Client: The target is a zinc finger Ogr/Delta-type domain-containing protein from Halobacteria, possibly just one domain of it: MITFKKHDTATCPDCGALLVYGTKEEASSWKVYYECNERCGWEQMTGRVPLSAVDHRDDVDDRAREMGDQWAGP

The starting design is a 76-residue minibinder: SLMKKRIIVKIFKLQNKFYDVADELIKNNGSLSPEAKRIVDAFAKESHEGIKNPSEKALARLEKLHEELVKVKAAQ

The predicted pose of the binder on its target:
Amino acid sequence: MITFKKHDTATCPDCGALLVYGTKEEASSWKVYYECNERCGWEQMTGRVPLSAVDHRDDVDDRAREMGDQWAGP
Amino acid sequence: SLMKKRIIVKIFKLQNKFYDVADELIKNNGSLSPEAKRIVDAFAKESHEGIKNPSEKALARLEKLHEELVKVKAAQ
Repeated sequence: MITFKKHDTATCPDCGALLVYGTKEEASSWKVYYECNERCGWEQMTGRVPLSAVDHRDDVDDRAREMGDQWAGP
Repeated sequence: SLMKKRIIVKIFKLQNKFYDVADELIKNNGSLSPEAKRIVDAFAKESHEGIKNPSEKALARLEKLHEELVKVKAAQ
């Protein structure tokens, strides 16, 4: 089960709603899933946060938001 | 720009391929060998930098790191 959190600033490319993201720990990385909060039909995108970047669980959220900010928006 | 966003999307897709290989190595061997760990650490640093400053050169370097990790797996 993956719990999704709202992204602070990243928006869906298709409809402009804020994105949500979920995280799941795997053997060598955290998998990050990005979805549109309004479920407008935008295709989900997935990224990875390496375990070496994570000292505390909050680090995963910081990296997920940073990555989302790099490609999101109009 | 759209070009930079396209490169970032390619980097995300490459991350997924790369870490799937790393996960297989851990599953098969219990841990990453020193050589595999060096490649994984380099990929982690370069992908973070490449997402922040995307370029075709950054993508090409990441593709090479993925190829190196695949060769490490194949040598087992």

How does it sit?

Consultant: All the structures and binding changes here are computed, with nothing measured at the bench. The binder's first helix makes most of the contacts. Its Ile8, Val9 and Phe12 cover a largely nonpolar target patch around Met45, Met67 and Trp71. Further along, it meets the target's Arg48 strand and Ser28 loop. The second helix reaches target Pro50 and the helix bearing Arg63.

Client: Take that as the reference. Binder Asn16 hydrogen-bonds to target Arg48 and the Thr46 backbone. Would you estimate that leucine in its place strengthens, weakens or preserves binding?

Consultant: Weakens it greatly, by this estimate. Leucine rests against both residues, but its side chain cannot hydrogen-bond, which probably leaves polar target groups covered and unpartnered.

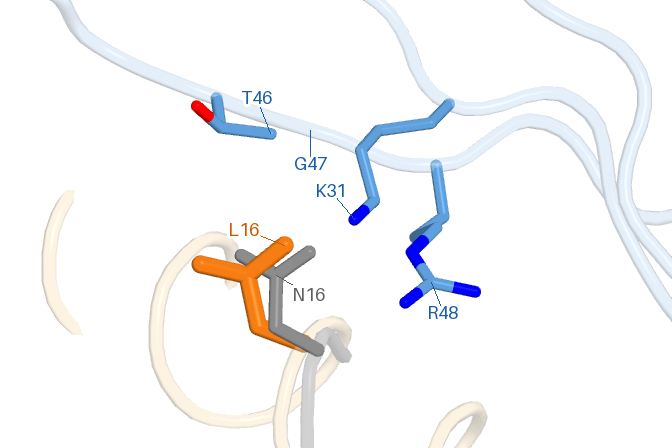
Leucine in place of Asn16, with the old side chain gray, the new one orange, and target residues including Thr46 and Arg48 blue. These views use one predicted model apiece and draw its polar contacts as dashes; a bond that most other predictions lack is treated as absent in the text.

Client: Binder Phe12 lies against target Tyr34, Met45, Gly47, Met67 and Trp71. Is binding better with serine there, or not?

Consultant: Not. It's predicted to be worse. Serine only grazes target Met45, Thr46 and Met67, and seems too small and polar to fill this hydrophobic site.

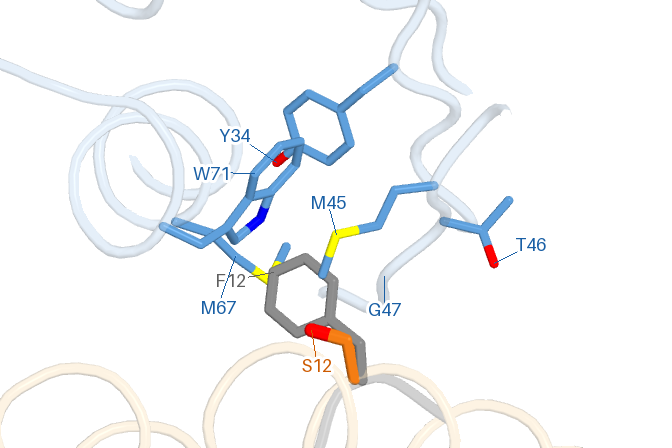
Serine in place of Phe12, near target Met45, Met67 and Trp71.

Client: Binder His48 touches target Arg63 and hydrogen-bonds to Glu66. Where does a design with glutamate in its place stand?

Consultant: Ahead in predicted binding, so it becomes the reference. Glu48 contacts target Pro50 and forms a salt bridge with Arg63. Pairing opposite charges likely explains the gain, though binder Phe12 loses touch with target Tyr34.

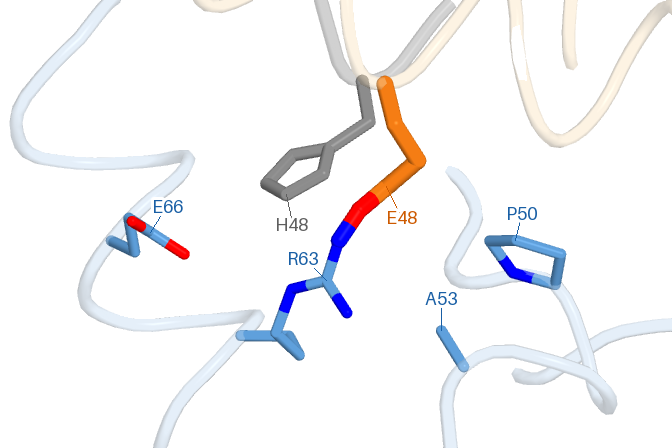
Glutamate in place of His48, with target Pro50, Arg63 and Glu66.

Client: Binder Ala44 sits against target Pro50. Is leucine in its place an improvement?

Consultant: No, a large predicted regression. Leucine still meets that proline, but binder Lys5 and Gln15 lose hydrogen bonds to the target backbone. The added bulk may shift the binder out of position.

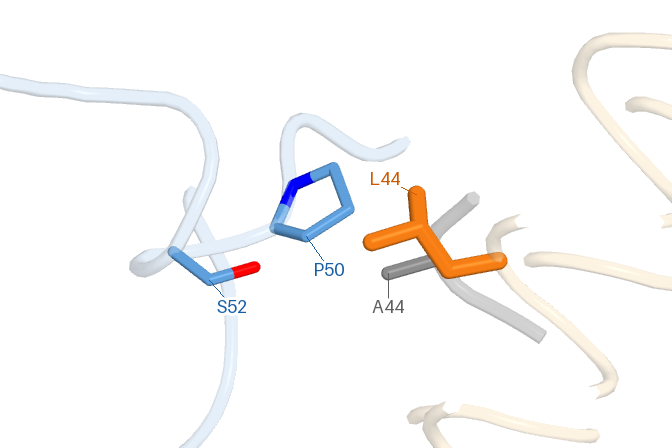
Leucine in place of Ala44, beside target Pro50 and Ser52.

Client: Binder Ile8 rests on target Gln70 and Trp71. True or false: tyrosine in its place would favor binding.

Consultant: False; it's expected to disfavor binding. Tyrosine keeps both contacts and adds a hydrogen bond to target Gln70, but binder Lys5 comes away from target Trp71. The ring may crowd this corner.

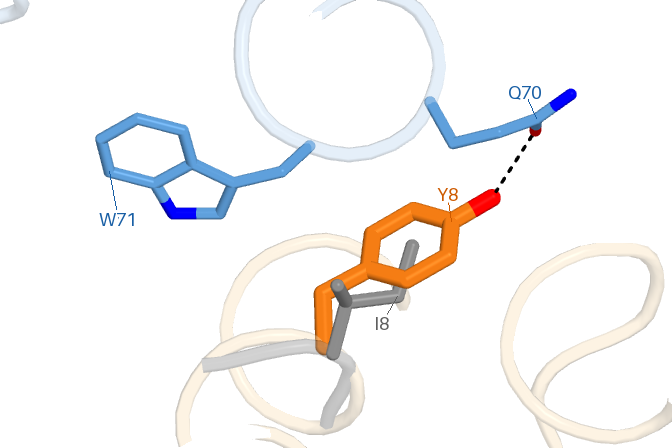
Tyrosine in place of Ile8, with target Gln70 and Trp71.

Client: Binder Asp20 forms a salt bridge with target Arg48 and lies near the negatively charged target Glu26. Is lysine in its place likely to reinforce the interaction?

Consultant: No, the prediction leaves it about as is. Lysine hardly reaches target Arg48. Perhaps the bridge contributes little, or relief from charge repulsion offsets its loss.

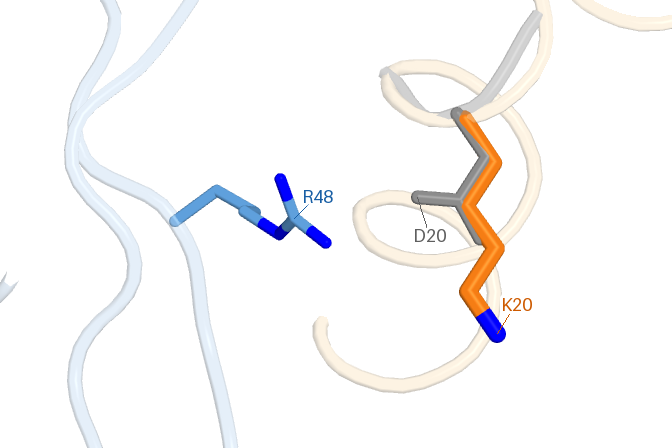
Lysine in place of Asp20, near target Arg48.

Client: Binder Phe12 now contacts target Met45, Thr46, Gly47, Met67 and Trp71. What is your estimate for glutamine in its place?

Consultant: It weakens binding, by this estimate. Glutamine merely brushes target Met67, Gln70 and Trp71, and binder Lys5 and Ile8 both lose contact with that tryptophan. A polar amide appears to suit this patch poorly.

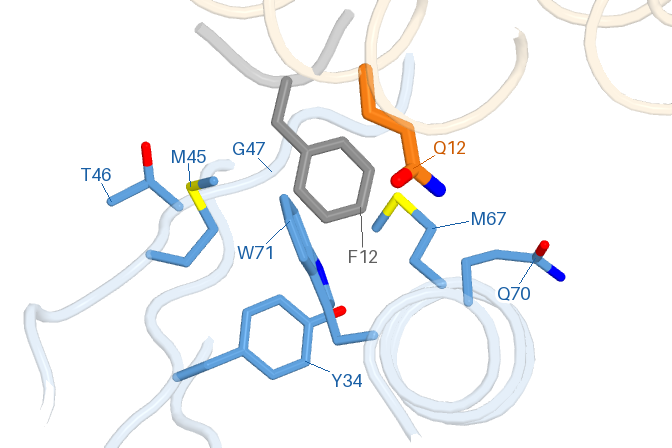
Glutamine in place of Phe12, with target Met45, Met67, Gln70 and Trp71.

Client: Binder Glu48 touches target Pro50 and pairs with Arg63. Is binding better with asparagine there?

Consultant: No, it's computed to be worse. Shorter and uncharged, asparagine makes no lasting contact with the target, which supports the idea that this salt bridge matters.

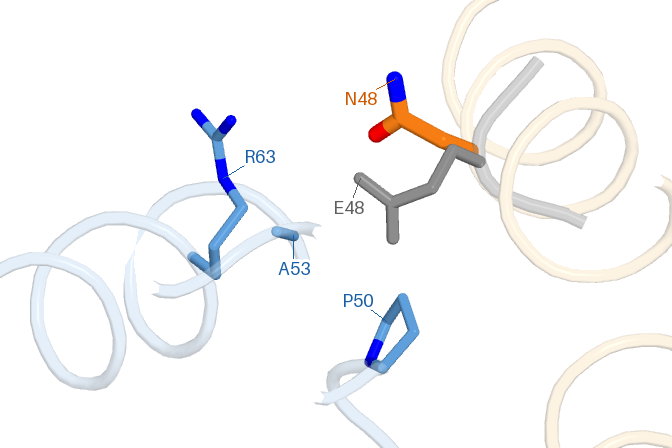
Asparagine in place of Glu48, near target Pro50 and Arg63.

Client: Where does glutamate in place of Ile8, the binder residue on target Gln70 and Trp71, leave us?

Consultant: Far behind the reference, as modelled. Glutamate keeps only the Gln70 contact, and binder Phe12 slips off target Met45 and Gly47. A charge beside the nonpolar patch probably disturbs the surrounding fit.

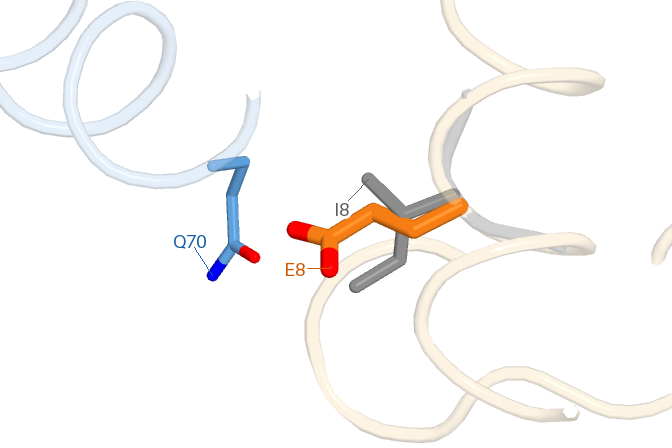
Glutamate in place of Ile8, near target Gln70, with the old binder laid onto the new pose.

Client: Does valine in place of Ile8, against that same target pair, represent an improvement?

Consultant: Yes, a predicted improvement, and the reference now carries Val8 with Glu48. Valine touches the same two target residues, so the contacts don't explain the gain. A slightly smaller nonpolar group may simply fit more easily.

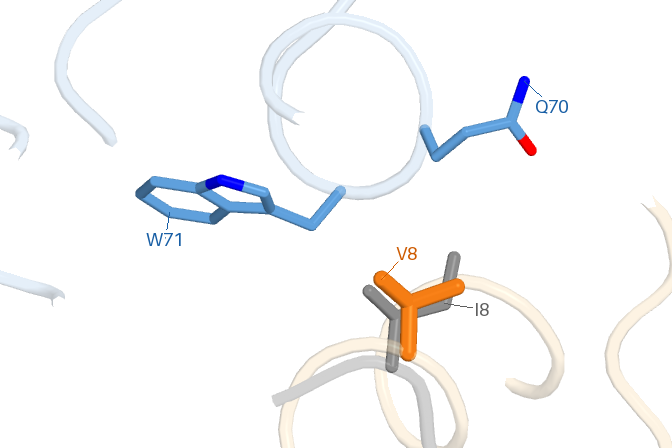
Valine in place of Ile8, beside target Gln70 and Trp71.

Client: Binder Ala60, in the third helix, has no consistent target contact. True or false: lysine in its place would favor binding.

Consultant: False; predicted binding is essentially unaffected. Lysine doesn't engage the target either, presumably because this position lies outside the interface.

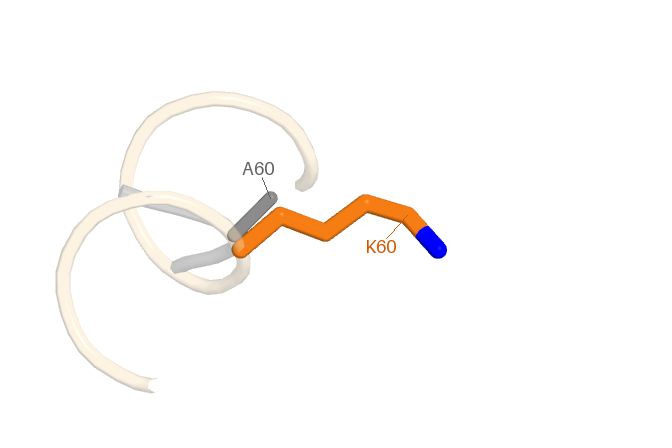
Lysine in place of Ala60, with no target residue close enough to draw.

Client: Binder Tyr19 lies across target Ser28, Ser29, Arg48 and Pro50. Is asparagine in its place likely to reinforce the interaction?

Consultant: No, it's expected to stay much the same. Asparagine loses target Pro50 but still touches Ser29 and Arg48, and a hydrogen bond to Ser28 may make up for the missing ring.

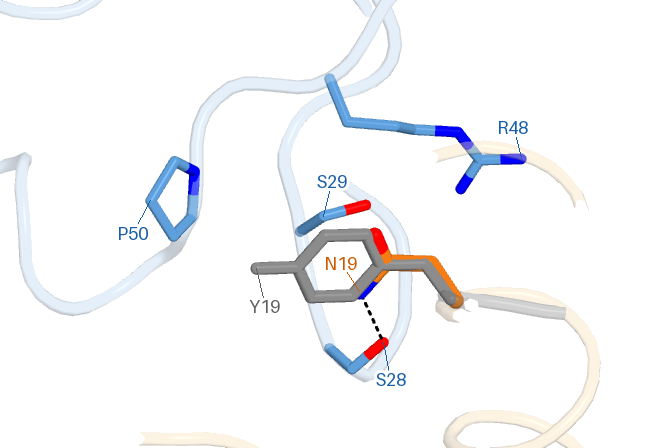
Asparagine in place of Tyr19, with target Ser28, Ser29, Arg48 and Pro50.

Client: Would methionine in place of Phe12, on the target patch around Met45, Met67 and Trp71, strengthen, weaken or preserve binding?

Consultant: Strengthen it, by this estimate, so Met12 joins the reference. It keeps those contacts and Gly47, and trades target Thr46 for Tyr34, while binder Asn16 settles against that threonine. A flexible hydrophobic chain may follow this surface better than a rigid ring.

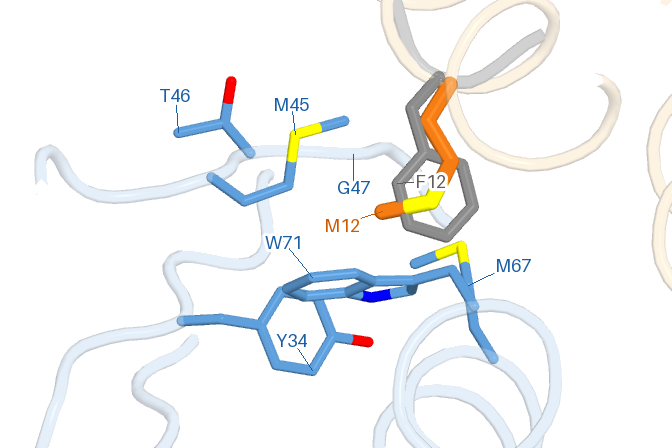
Methionine in place of Phe12, among target Tyr34, Met45, Met67 and Trp71.

Client: Binder Asp23 hydrogen-bonds to target Ser28, touches Ala27 and lies near Glu26. Is binding better with leucine there, or not?

Consultant: Not better; about unchanged in the prediction. Leucine keeps only target Ala27, while the backbone of binder Tyr19 gains a hydrogen bond to target Ser28. That bond and reduced charge repulsion may balance the losses.

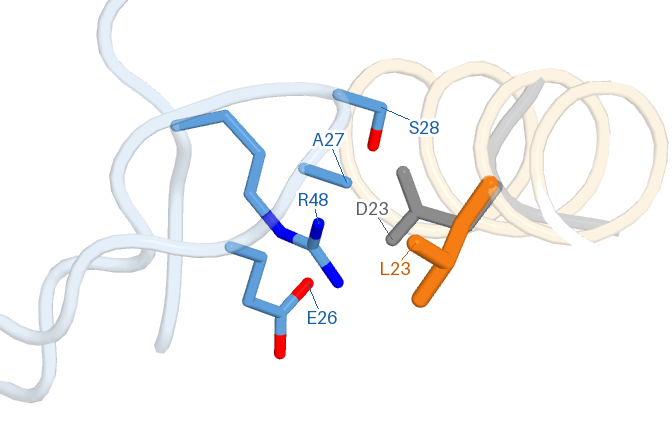
Leucine in place of Asp23, near target Glu26, Ala27 and Ser28.

Client: Binder Met12 contacts target Tyr34, Met45, Gly47, Met67 and Trp71. Where does a design with glutamine in its place stand?

Consultant: Far behind the reference in predicted binding. Glutamine hydrogen-bonds to target Gln70 and Trp71 but leaves the rest of the patch. Since it resembles methionine in length, polarity is the likely problem.

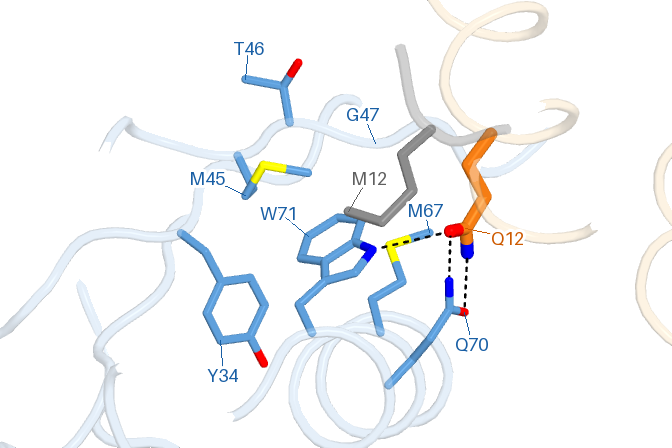
Glutamine in place of Met12, with target Met45, Met67, Gln70 and Trp71.

Client: Is threonine in place of Met12, on that same patch, an improvement?

Consultant: No, a computed regression. Threonine reaches only target Met45 and Met67. Like serine, it is probably too short and polar to cover the site.

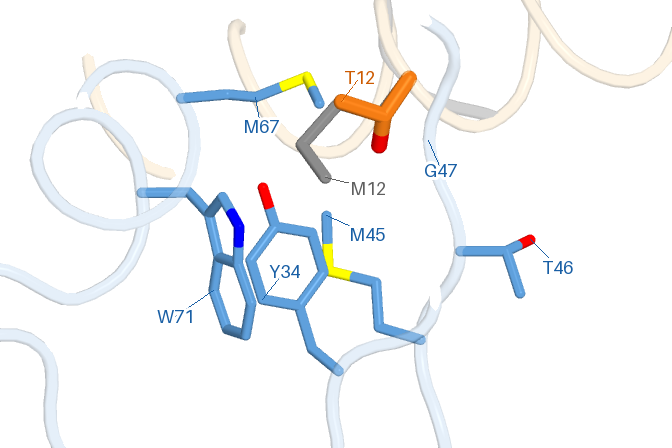
Threonine in place of Met12, near target Tyr34, Met45, Met67 and Trp71.

Client: Binder Lys13 leans on target Met45. True or false: alanine in its place would favor binding.

Consultant: False; modelled binding hardly changes. The contact disappears, but it seems dispensable, perhaps because binder Val9 and Met12 also cover that methionine.

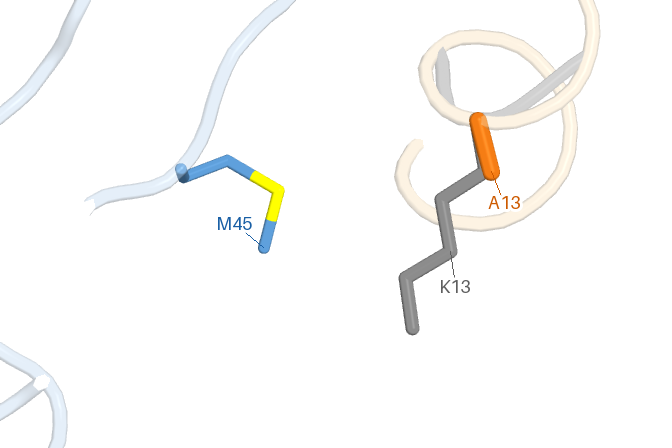
Alanine in place of Lys13, beside target Met45.

Client: Binder Asp20 still pairs with target Arg48. Is glutamine in its place likely to reinforce the interaction?

Consultant: No, it's predicted to stay about as is. Glutamine only skims that arginine. Together with the lysine result, this suggests the salt bridge adds little.

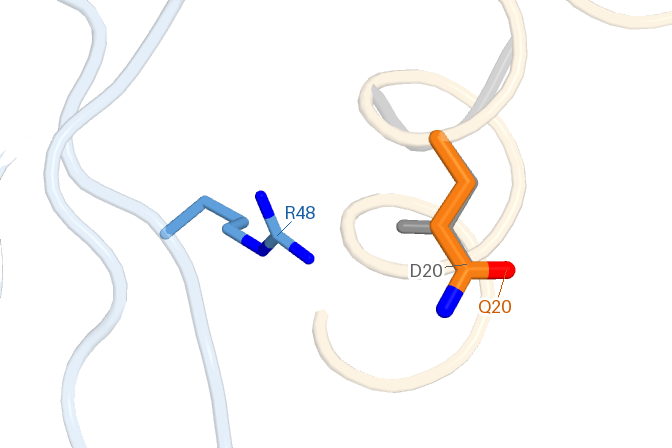
Glutamine in place of Asp20, near target Arg48.

Client: Which design comes out best overall?

Consultant: The one with three substitutions: valine in place of Ile8, methionine in place of Phe12 and glutamate in place of His48. Its predicted binding is far better than the starting design's, and its interface is modelled with confidence. Its sequence is: SLMKKRIVVKIMKLQNKFYDVADELIKNNGSLSPEAKRIVDAFAKESEEGIKNPSEKALARLEKLHEELVKVKAAQ

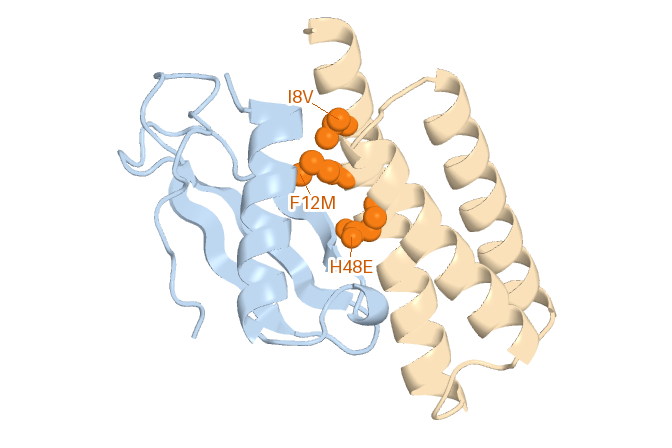
The whole final complex, with the target pale blue, the binder pale orange and the side chains that differ from the start as orange spheres.

Client: So what does this target want from a binder?

Consultant: The predictions favor a sizeable hydrophobic side chain at binder position 12, against target Tyr34, Met45, Met67 and Trp71. Methionine does best of those tried, then phenylalanine, while serine, threonine and glutamine all lose ground. At position 8 they favor compact, nonpolar valine beside target Gln70 and Trp71, and disfavor a large ring or a negative charge. At both positions, a design can gain hydrogen bonds and still fare worse.

Around that patch, they favor glutamate at binder position 48 to pair with target Arg63, asparagine at 16 to hydrogen-bond with target Thr46 and Arg48, and a small alanine at 44 against target Pro50. Leucine at either 16 or 44 carries a heavy predicted cost. Binder positions 13, 19, 20, 23 and 60 tolerate the substitutions tried, without gain. Even salt bridges appear unequal here: the one to target Arg63 looks worth protecting, while the one from binder Asp20 looks optional.